The target is an L-threonylcarbamoyladenylate synthase from Actinomycetes: MTRRFDCSDPSERAAGLREAVAAVRRGELVVLPTDTVYGVGADAFSPEAVARLLAAKGRGRNMPSPVLVGSPDALDGLVEVTARARELVAAFWPGGLTLVARHLASVELDLGETRGTVAVRMPAHSVAIELLDATGPLAVSSANLTGHDSPQDCDAAQGMLGDSVAVYLDGGPTAAAVPSSIVDITGEVPVLLRAGAIGADRLREVVPDLQER

The starting design is a 93-residue minibinder: SEEEDEELFEEAERKSLHLFLAYQYSDFPNKKDMEKFKEEIKELIKKYFEELKKHKKLKTKLTEEDGNLELEIEYKSSDGKTKSFSIKIDFGQ

Predicted starting complex, target first:
């Protein structure tokens, strides 16, 4: 049964987060606000839950979701954390930086056709961070049907995803949607894949050898 | 040299992967920006594969079907061993 919680009310927020954690642990989907747009999330380590996420969006395995984390420490369980990763995370997390890295060989991630990579970000939103601290890493995509605009409020997310989601966490409207900057650190030289919320000049202050795509 | 040719293949594989990842993890807040980025990535890939065709030691194939791109790169060393890379980028979703 689909439920929705108004996170502007502290008791509803507490109940909603408890229900969202339980839903994630059952392999079900949750909608959450982030610092950019509303996202739909699944347990990153559950292939069944990830498959539900892709199906809900009308998306194939050729379009895997990035992973959101509640703290920088979660990287240790996902990727080999290089000096580059630590510097970028220290400077820009939580916030609009997505890192693409090779995941640890010991970690079984089945997010889709990723070629051994994972995209990871720590969102700057208190509801998201609190959820992620309790659940661990979630595979999260924008909470829209594929090919539609990404939602900045919970009504829009629910209008698109309906009953495919177990819990909707309504944190009010998100700010103007500026996509994250994406930096590929899978090789020795970092590569800027997308200039978004963080400009190339700011990124080069941290990683001066950053290359453009 | 054979080492330089193998480095060319590895560079082509890496660059193709970077272009794939750039699109694969693109998640723009609106359709207009997403469509603009899709076309930008397609153009970069097409330009890059035109450059790769200049290197006779690489066998390359870029196929466009229903708006999607399939990228194939193959290198045969002098001792007959083959290295290959292929990737499909689905732009129509």

The site spans target strands carrying V100, T117, D184, L193 and R194, and loops carrying P64, R115, S150 and R213. The binder meets it mainly with its first helix, the following loop and its second helix. All structures and binding outcomes here are computer predictions, not measurements. Each variant is compared with the reference, the best design so far.

## Variant 1: Q24D and F28E

With Q to D at position 24 and F to E at position 28, predicted affinity falls sharply. Binder residue 24 loses its hydrogen bond to the backbone of target N62, while E28 gains a salt bridge to target R194. The two effects cannot yet be separated.

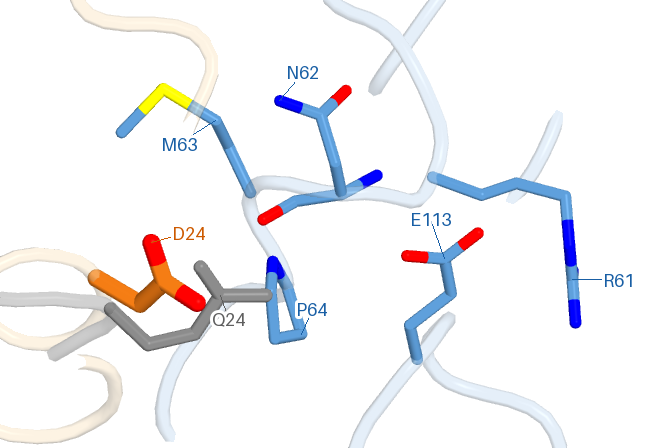
Q24D near target N62 and P64, with the old side chain gray, the new one orange and target residues blue. These views use one predicted model apiece and draw its polar contacts as dashes; a bond that most other predictions lack is treated as absent in the text.

## Variant 2: L17M and Q24D

Combining L to M at position 17 with Q to D at position 24 is computed to be unfavorable. M17 gives up leucine's faint contact with target R102 and R115, and D24 only grazes target P64. Binder L21 also leaves target V100 and T117.

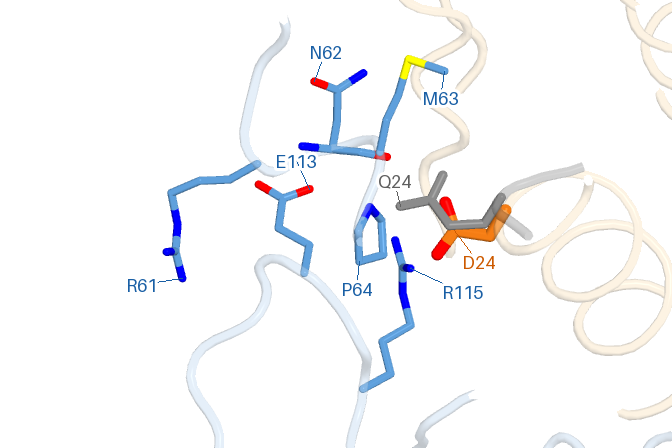
Q24D beside target N62, P64 and R115.

## Variant 3: Q24D

On its own, Q to D at position 24 is predicted to bind much worse. Despite new contacts with target R59 and M63, the bond to N62 is again missing. Aspartate is shorter and its side chain cannot donate a hydrogen bond, so it probably suits this loop poorly. This mutation could account for variant 1.

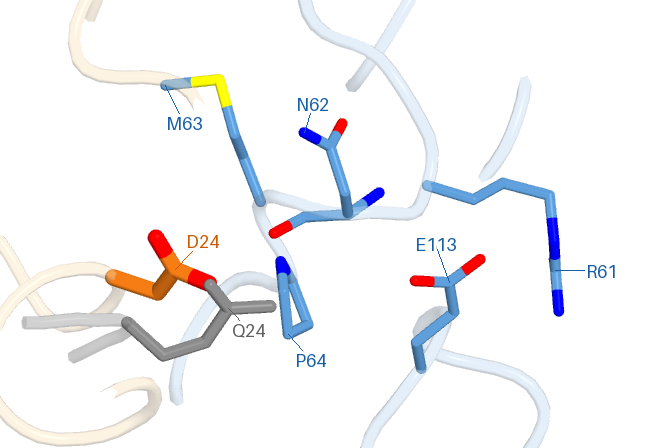
Q24D beside target N62, M63 and P64.

## Variant 4: Y25E

Computed binding goes down with Y to E at position 25. The tyrosine lies against target V100 and A119 and hydrogen-bonds to T117. Glutamate makes no lasting contact and the binder shifts, suggesting that the ring anchors the first helix.

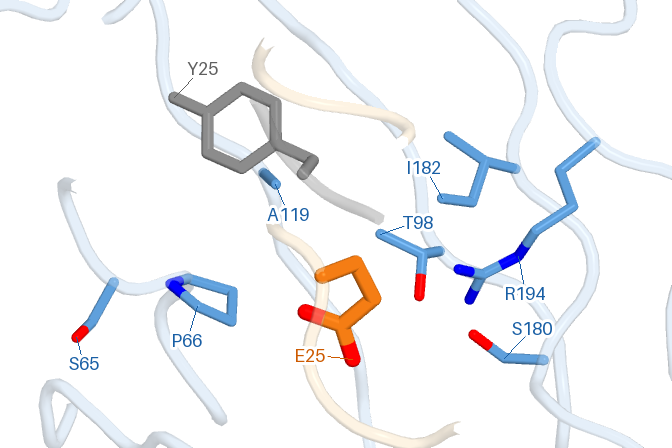
Y25E near target P66, A119 and I182.

## Variant 5: L21R and P29L

Predicted affinity rises with L to R at position 21 and P to L at position 29. R21 trades nonpolar contact with target V100 and T117 for a salt bridge to D184 and a hydrogen bond to T186. L29, like the proline, contacts target S150 and P179. The new charge pair is a plausible cause, though neither mutation is tested alone. Both are carried forward in the new reference.

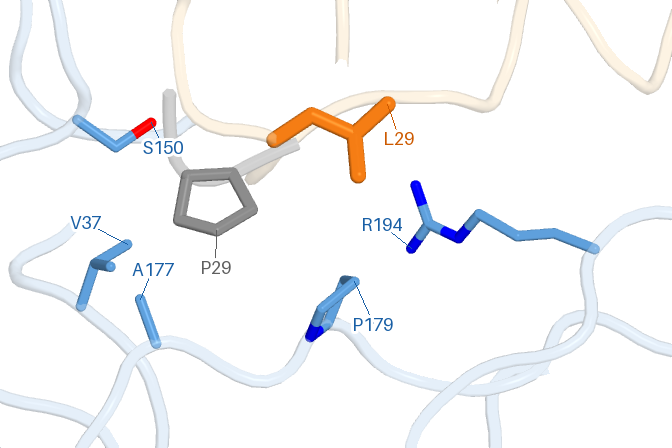
P29L beside target S150, A177 and P179.

## Variant 6: R21K and I41V

Changing R to K at position 21 and I to V at position 41 is computed to be strongly unfavorable. Lysine keeps the bridge to target D184 but misses T186, and valine loses a slight contact with target R213. Arginine's ability to engage two partners may matter beyond its charge.

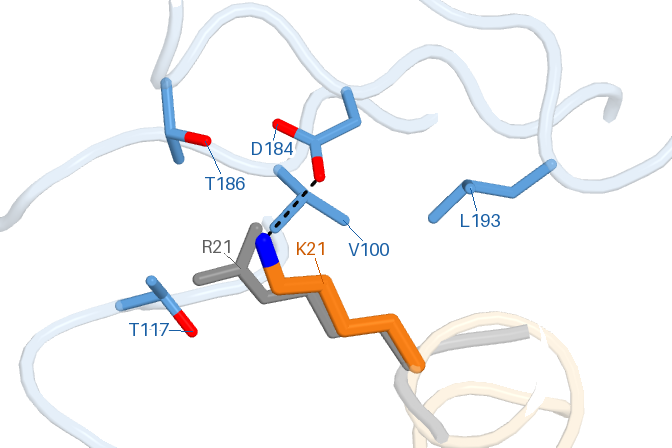
R21K near target D184 and T186.

## Variant 7: A22N

A to N at position 22 sends computed binding far down. Asparagine keeps alanine's contact with target L193, bonds to its backbone and reaches R213. However, binder Y25 and D27 lose hydrogen bonds to the backbones of target T117 and S142. The larger side chain may disturb how the helix sits.

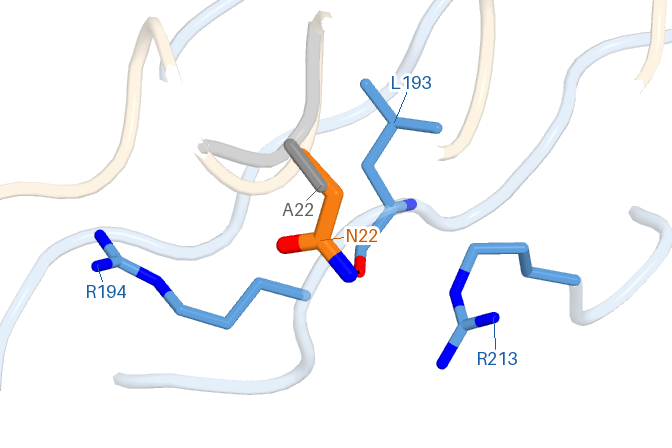
A22N among target L193, R194 and R213.

## Variant 8: F28Y and E40A

Predicted affinity holds about level with F to Y at position 28 and E to A at position 40. In the reference, F28 rests among target V37, P66 and residues 140 to 142. Tyrosine stays there and bonds to the V140 backbone, while A40 forfeits a salt bridge to target R213. Gain and loss may cancel, or both may be small.

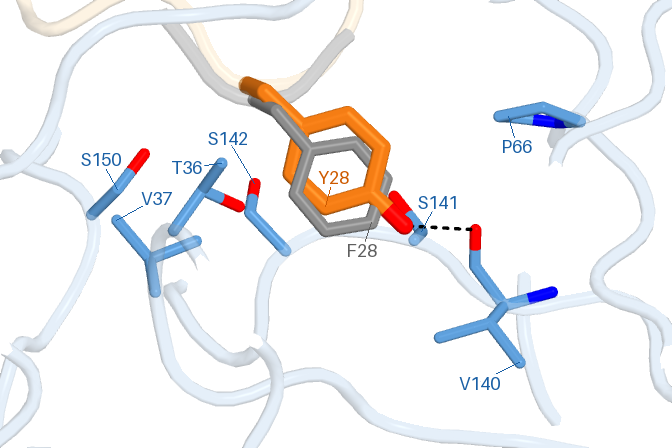
F28Y among target V37, V140, S141 and S142.

## Variant 9: L44F and I87M

L to F at position 44 with I to M at position 87 leaves computed binding essentially unchanged. Like the leucine, F44 only brushes target R213. M87 contacts target R115 more fully than isoleucine does, without evident benefit.

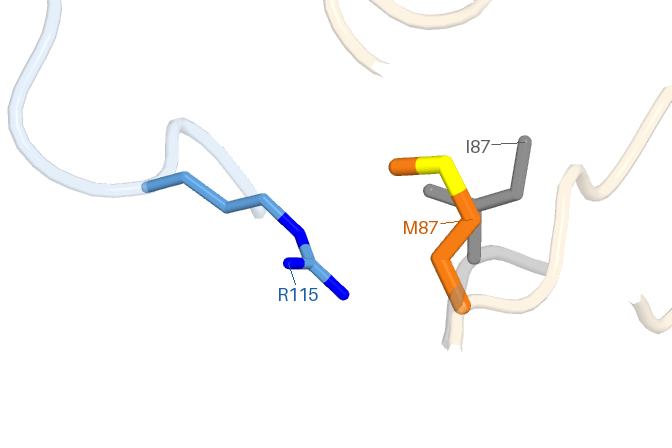
I87M beside target R115.

## Variant 10: R21E and S26V

The variant with R to E at position 21 and S to V at position 26 is predicted to bind far worse. Glutamate replaces the bonds to target D184 and T186 with a negative charge beside D184, so repulsion is likely. V26 may contribute, although both it and serine make only marginal contact.

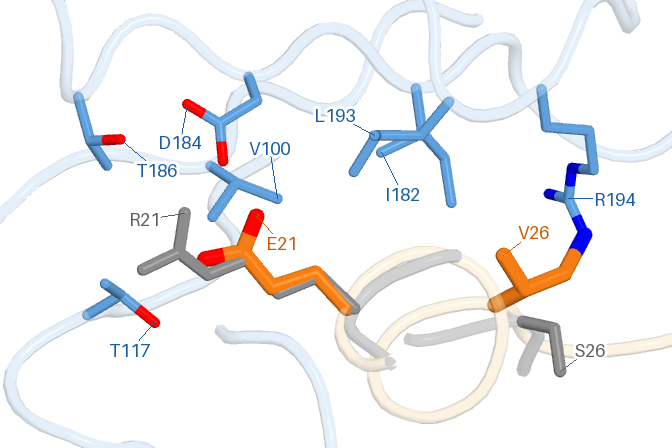
R21E and S26V with target D184, T186 and R194.

## Variant 11: A22Q and S26V

Predicted affinity falls steeply with A to Q at position 22 and S to V at position 26. Q22 stays against target L193 and adds a hydrogen bond to R213, but binder Y25 loses target P64, and binder D27 loses target P66 and S141. This echoes the disturbance around N22, though V26, shared with variant 10, could also be responsible.

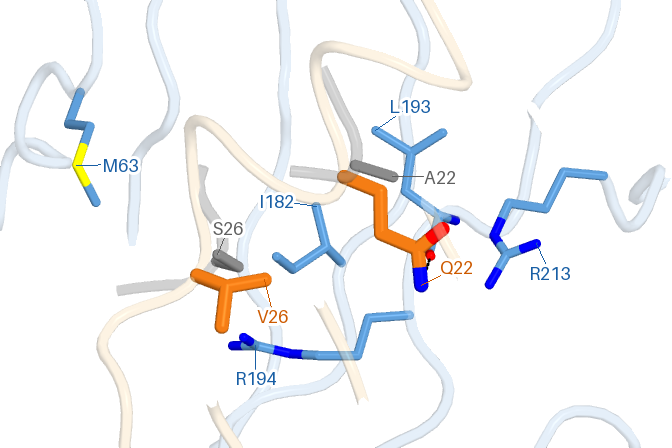
A22Q and S26V near target L193, R194 and R213.

## Variant 12: H18E and I87Y

Together, H to E at position 18 and I to Y at position 87 are computed to be unfavorable. Histidine touches target D184, V191 and L193, whereas glutamate keeps only V191, perhaps repelled by D184. Y87 gains fuller contact with target R115, yet the pair still loses ground.

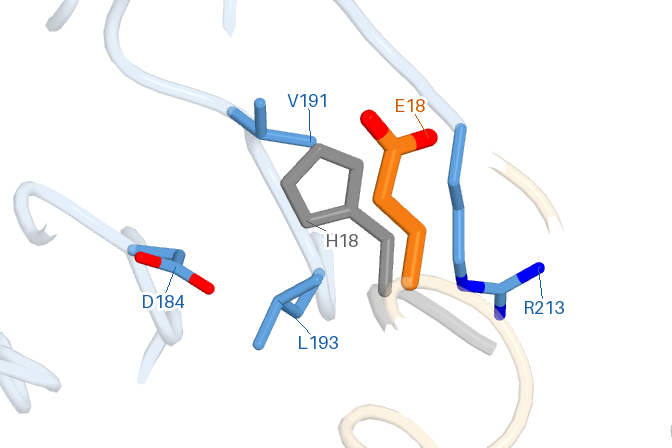
H18E near target D184, V191 and L193.

## Variant 13: R21Y and L44F

Computed binding goes down with R to Y at position 21 and L to F at position 44. Y21 covers target V100, T117, D184 and T186 but forms neither of arginine's polar bonds. F44 again just skims target R213 and was part of a neutral pair earlier, so position 21 is the likelier cause.

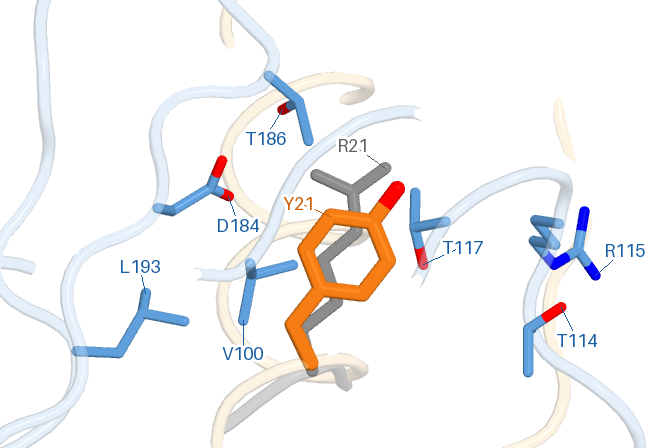
R21Y among target V100, T117, D184 and T186.

## Variant 14: L29E and I41K

With L to E at position 29 and I to K at position 41, the design is predicted to bind much worse. E29 retains contact with target S150 and P179, while K41 swaps a faint contact with target R213 for one with L193. Binder D27 loses its salt bridge to target R59, but the contacts do not clearly explain so large a drop.

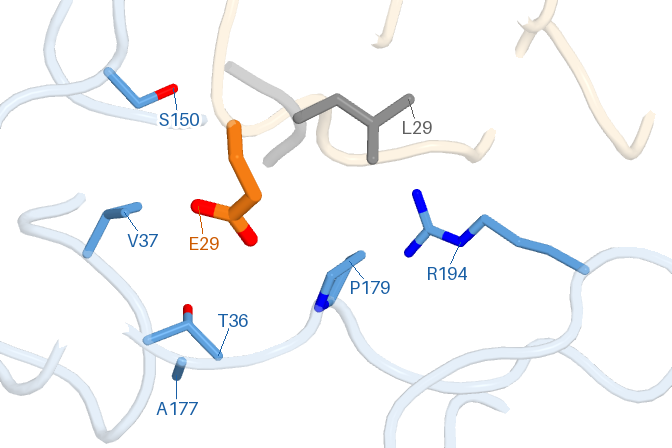
L29E beside target S150 and P179.

## Variant 15: F28E and K47E

F to E at position 28 with K to E at position 47 is computed to be favorable. In place of the ring's contacts around target P66 and V140, E28 forms salt bridges to target R121 and R194 and hydrogen bonds to T36 and S180. Binder residue 47 has no lasting contact either way, so this network probably drives the gain. Unlike in variant 1, E28 is accompanied by binder Q24, R21 and L29. This variant becomes the reference.

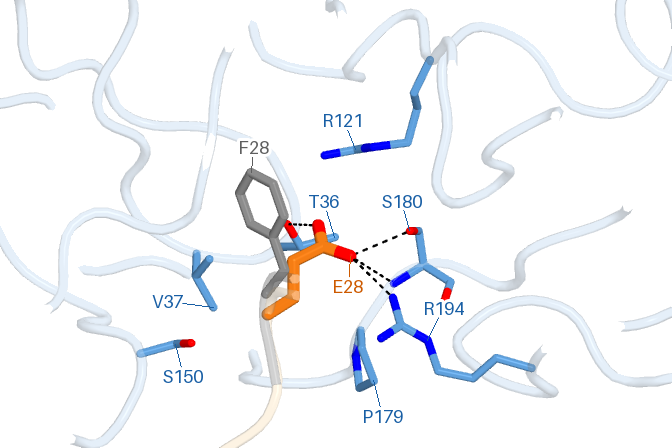
F28E among target T36, R121, S180 and R194.

## Variant 16: L44E

Predicted affinity rises with L to E at position 44. Where leucine and phenylalanine hardly reach target R213, glutamate forms a salt bridge, and binder K15 now engages R213 too. Charge pairing appears to suit this arginine better than nonpolar bulk. The mutation is kept.

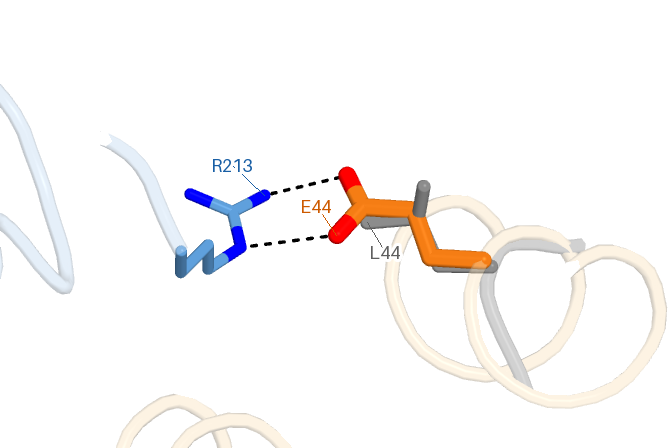
L44E beside target R213.

## The resulting design

Variant 16 is the best overall, carrying L21R, F28E, P29L, L44E and K47E. It is predicted to bind far better than the start, with a confidently modelled interface.

Its sequence is: SEEEDEELFEEAERKSLHLFRAYQYSDELNKKDMEKFKEEIKEEIKEYFEELKKHKKLKTKLTEEDGNLELEIEYKSSDGKTKSFSIKIDFGQ

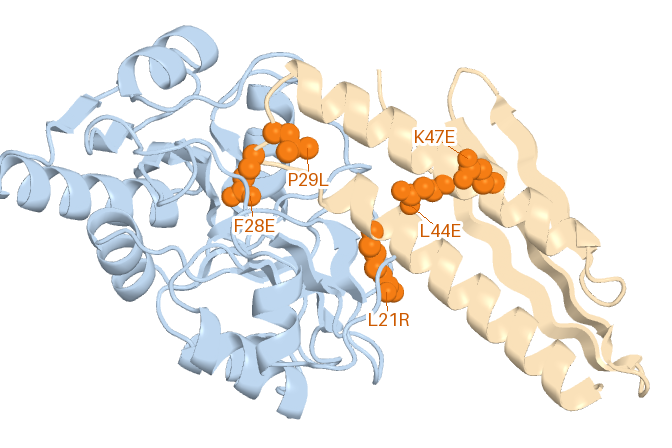
The final complex, with the target pale blue, the binder pale orange and side chains that differ from the start as orange spheres.

## What this target wants

The predictions favor charges matched to specific partners: binder arginine at 21 for target D184 and T186, glutamate at 28 for target R121 and R194, and glutamate at 44, alongside E40, for target R213. Only the gain at 44 is isolated by a single mutation.

They also favor keeping the binder's first helix seated, with tyrosine at 25 against target V100 and A119, glutamine at 24 by target P64, a small alanine at 22 against target L193 and probably histidine at 18.

The predictions argue against acidic residues at binder positions 24 and 25, and probably at 18 and 21 near target D184. Larger amides at 22 also fare poorly despite their added hydrogen bonds, a reminder that a new contact can come at the expense of its neighbors.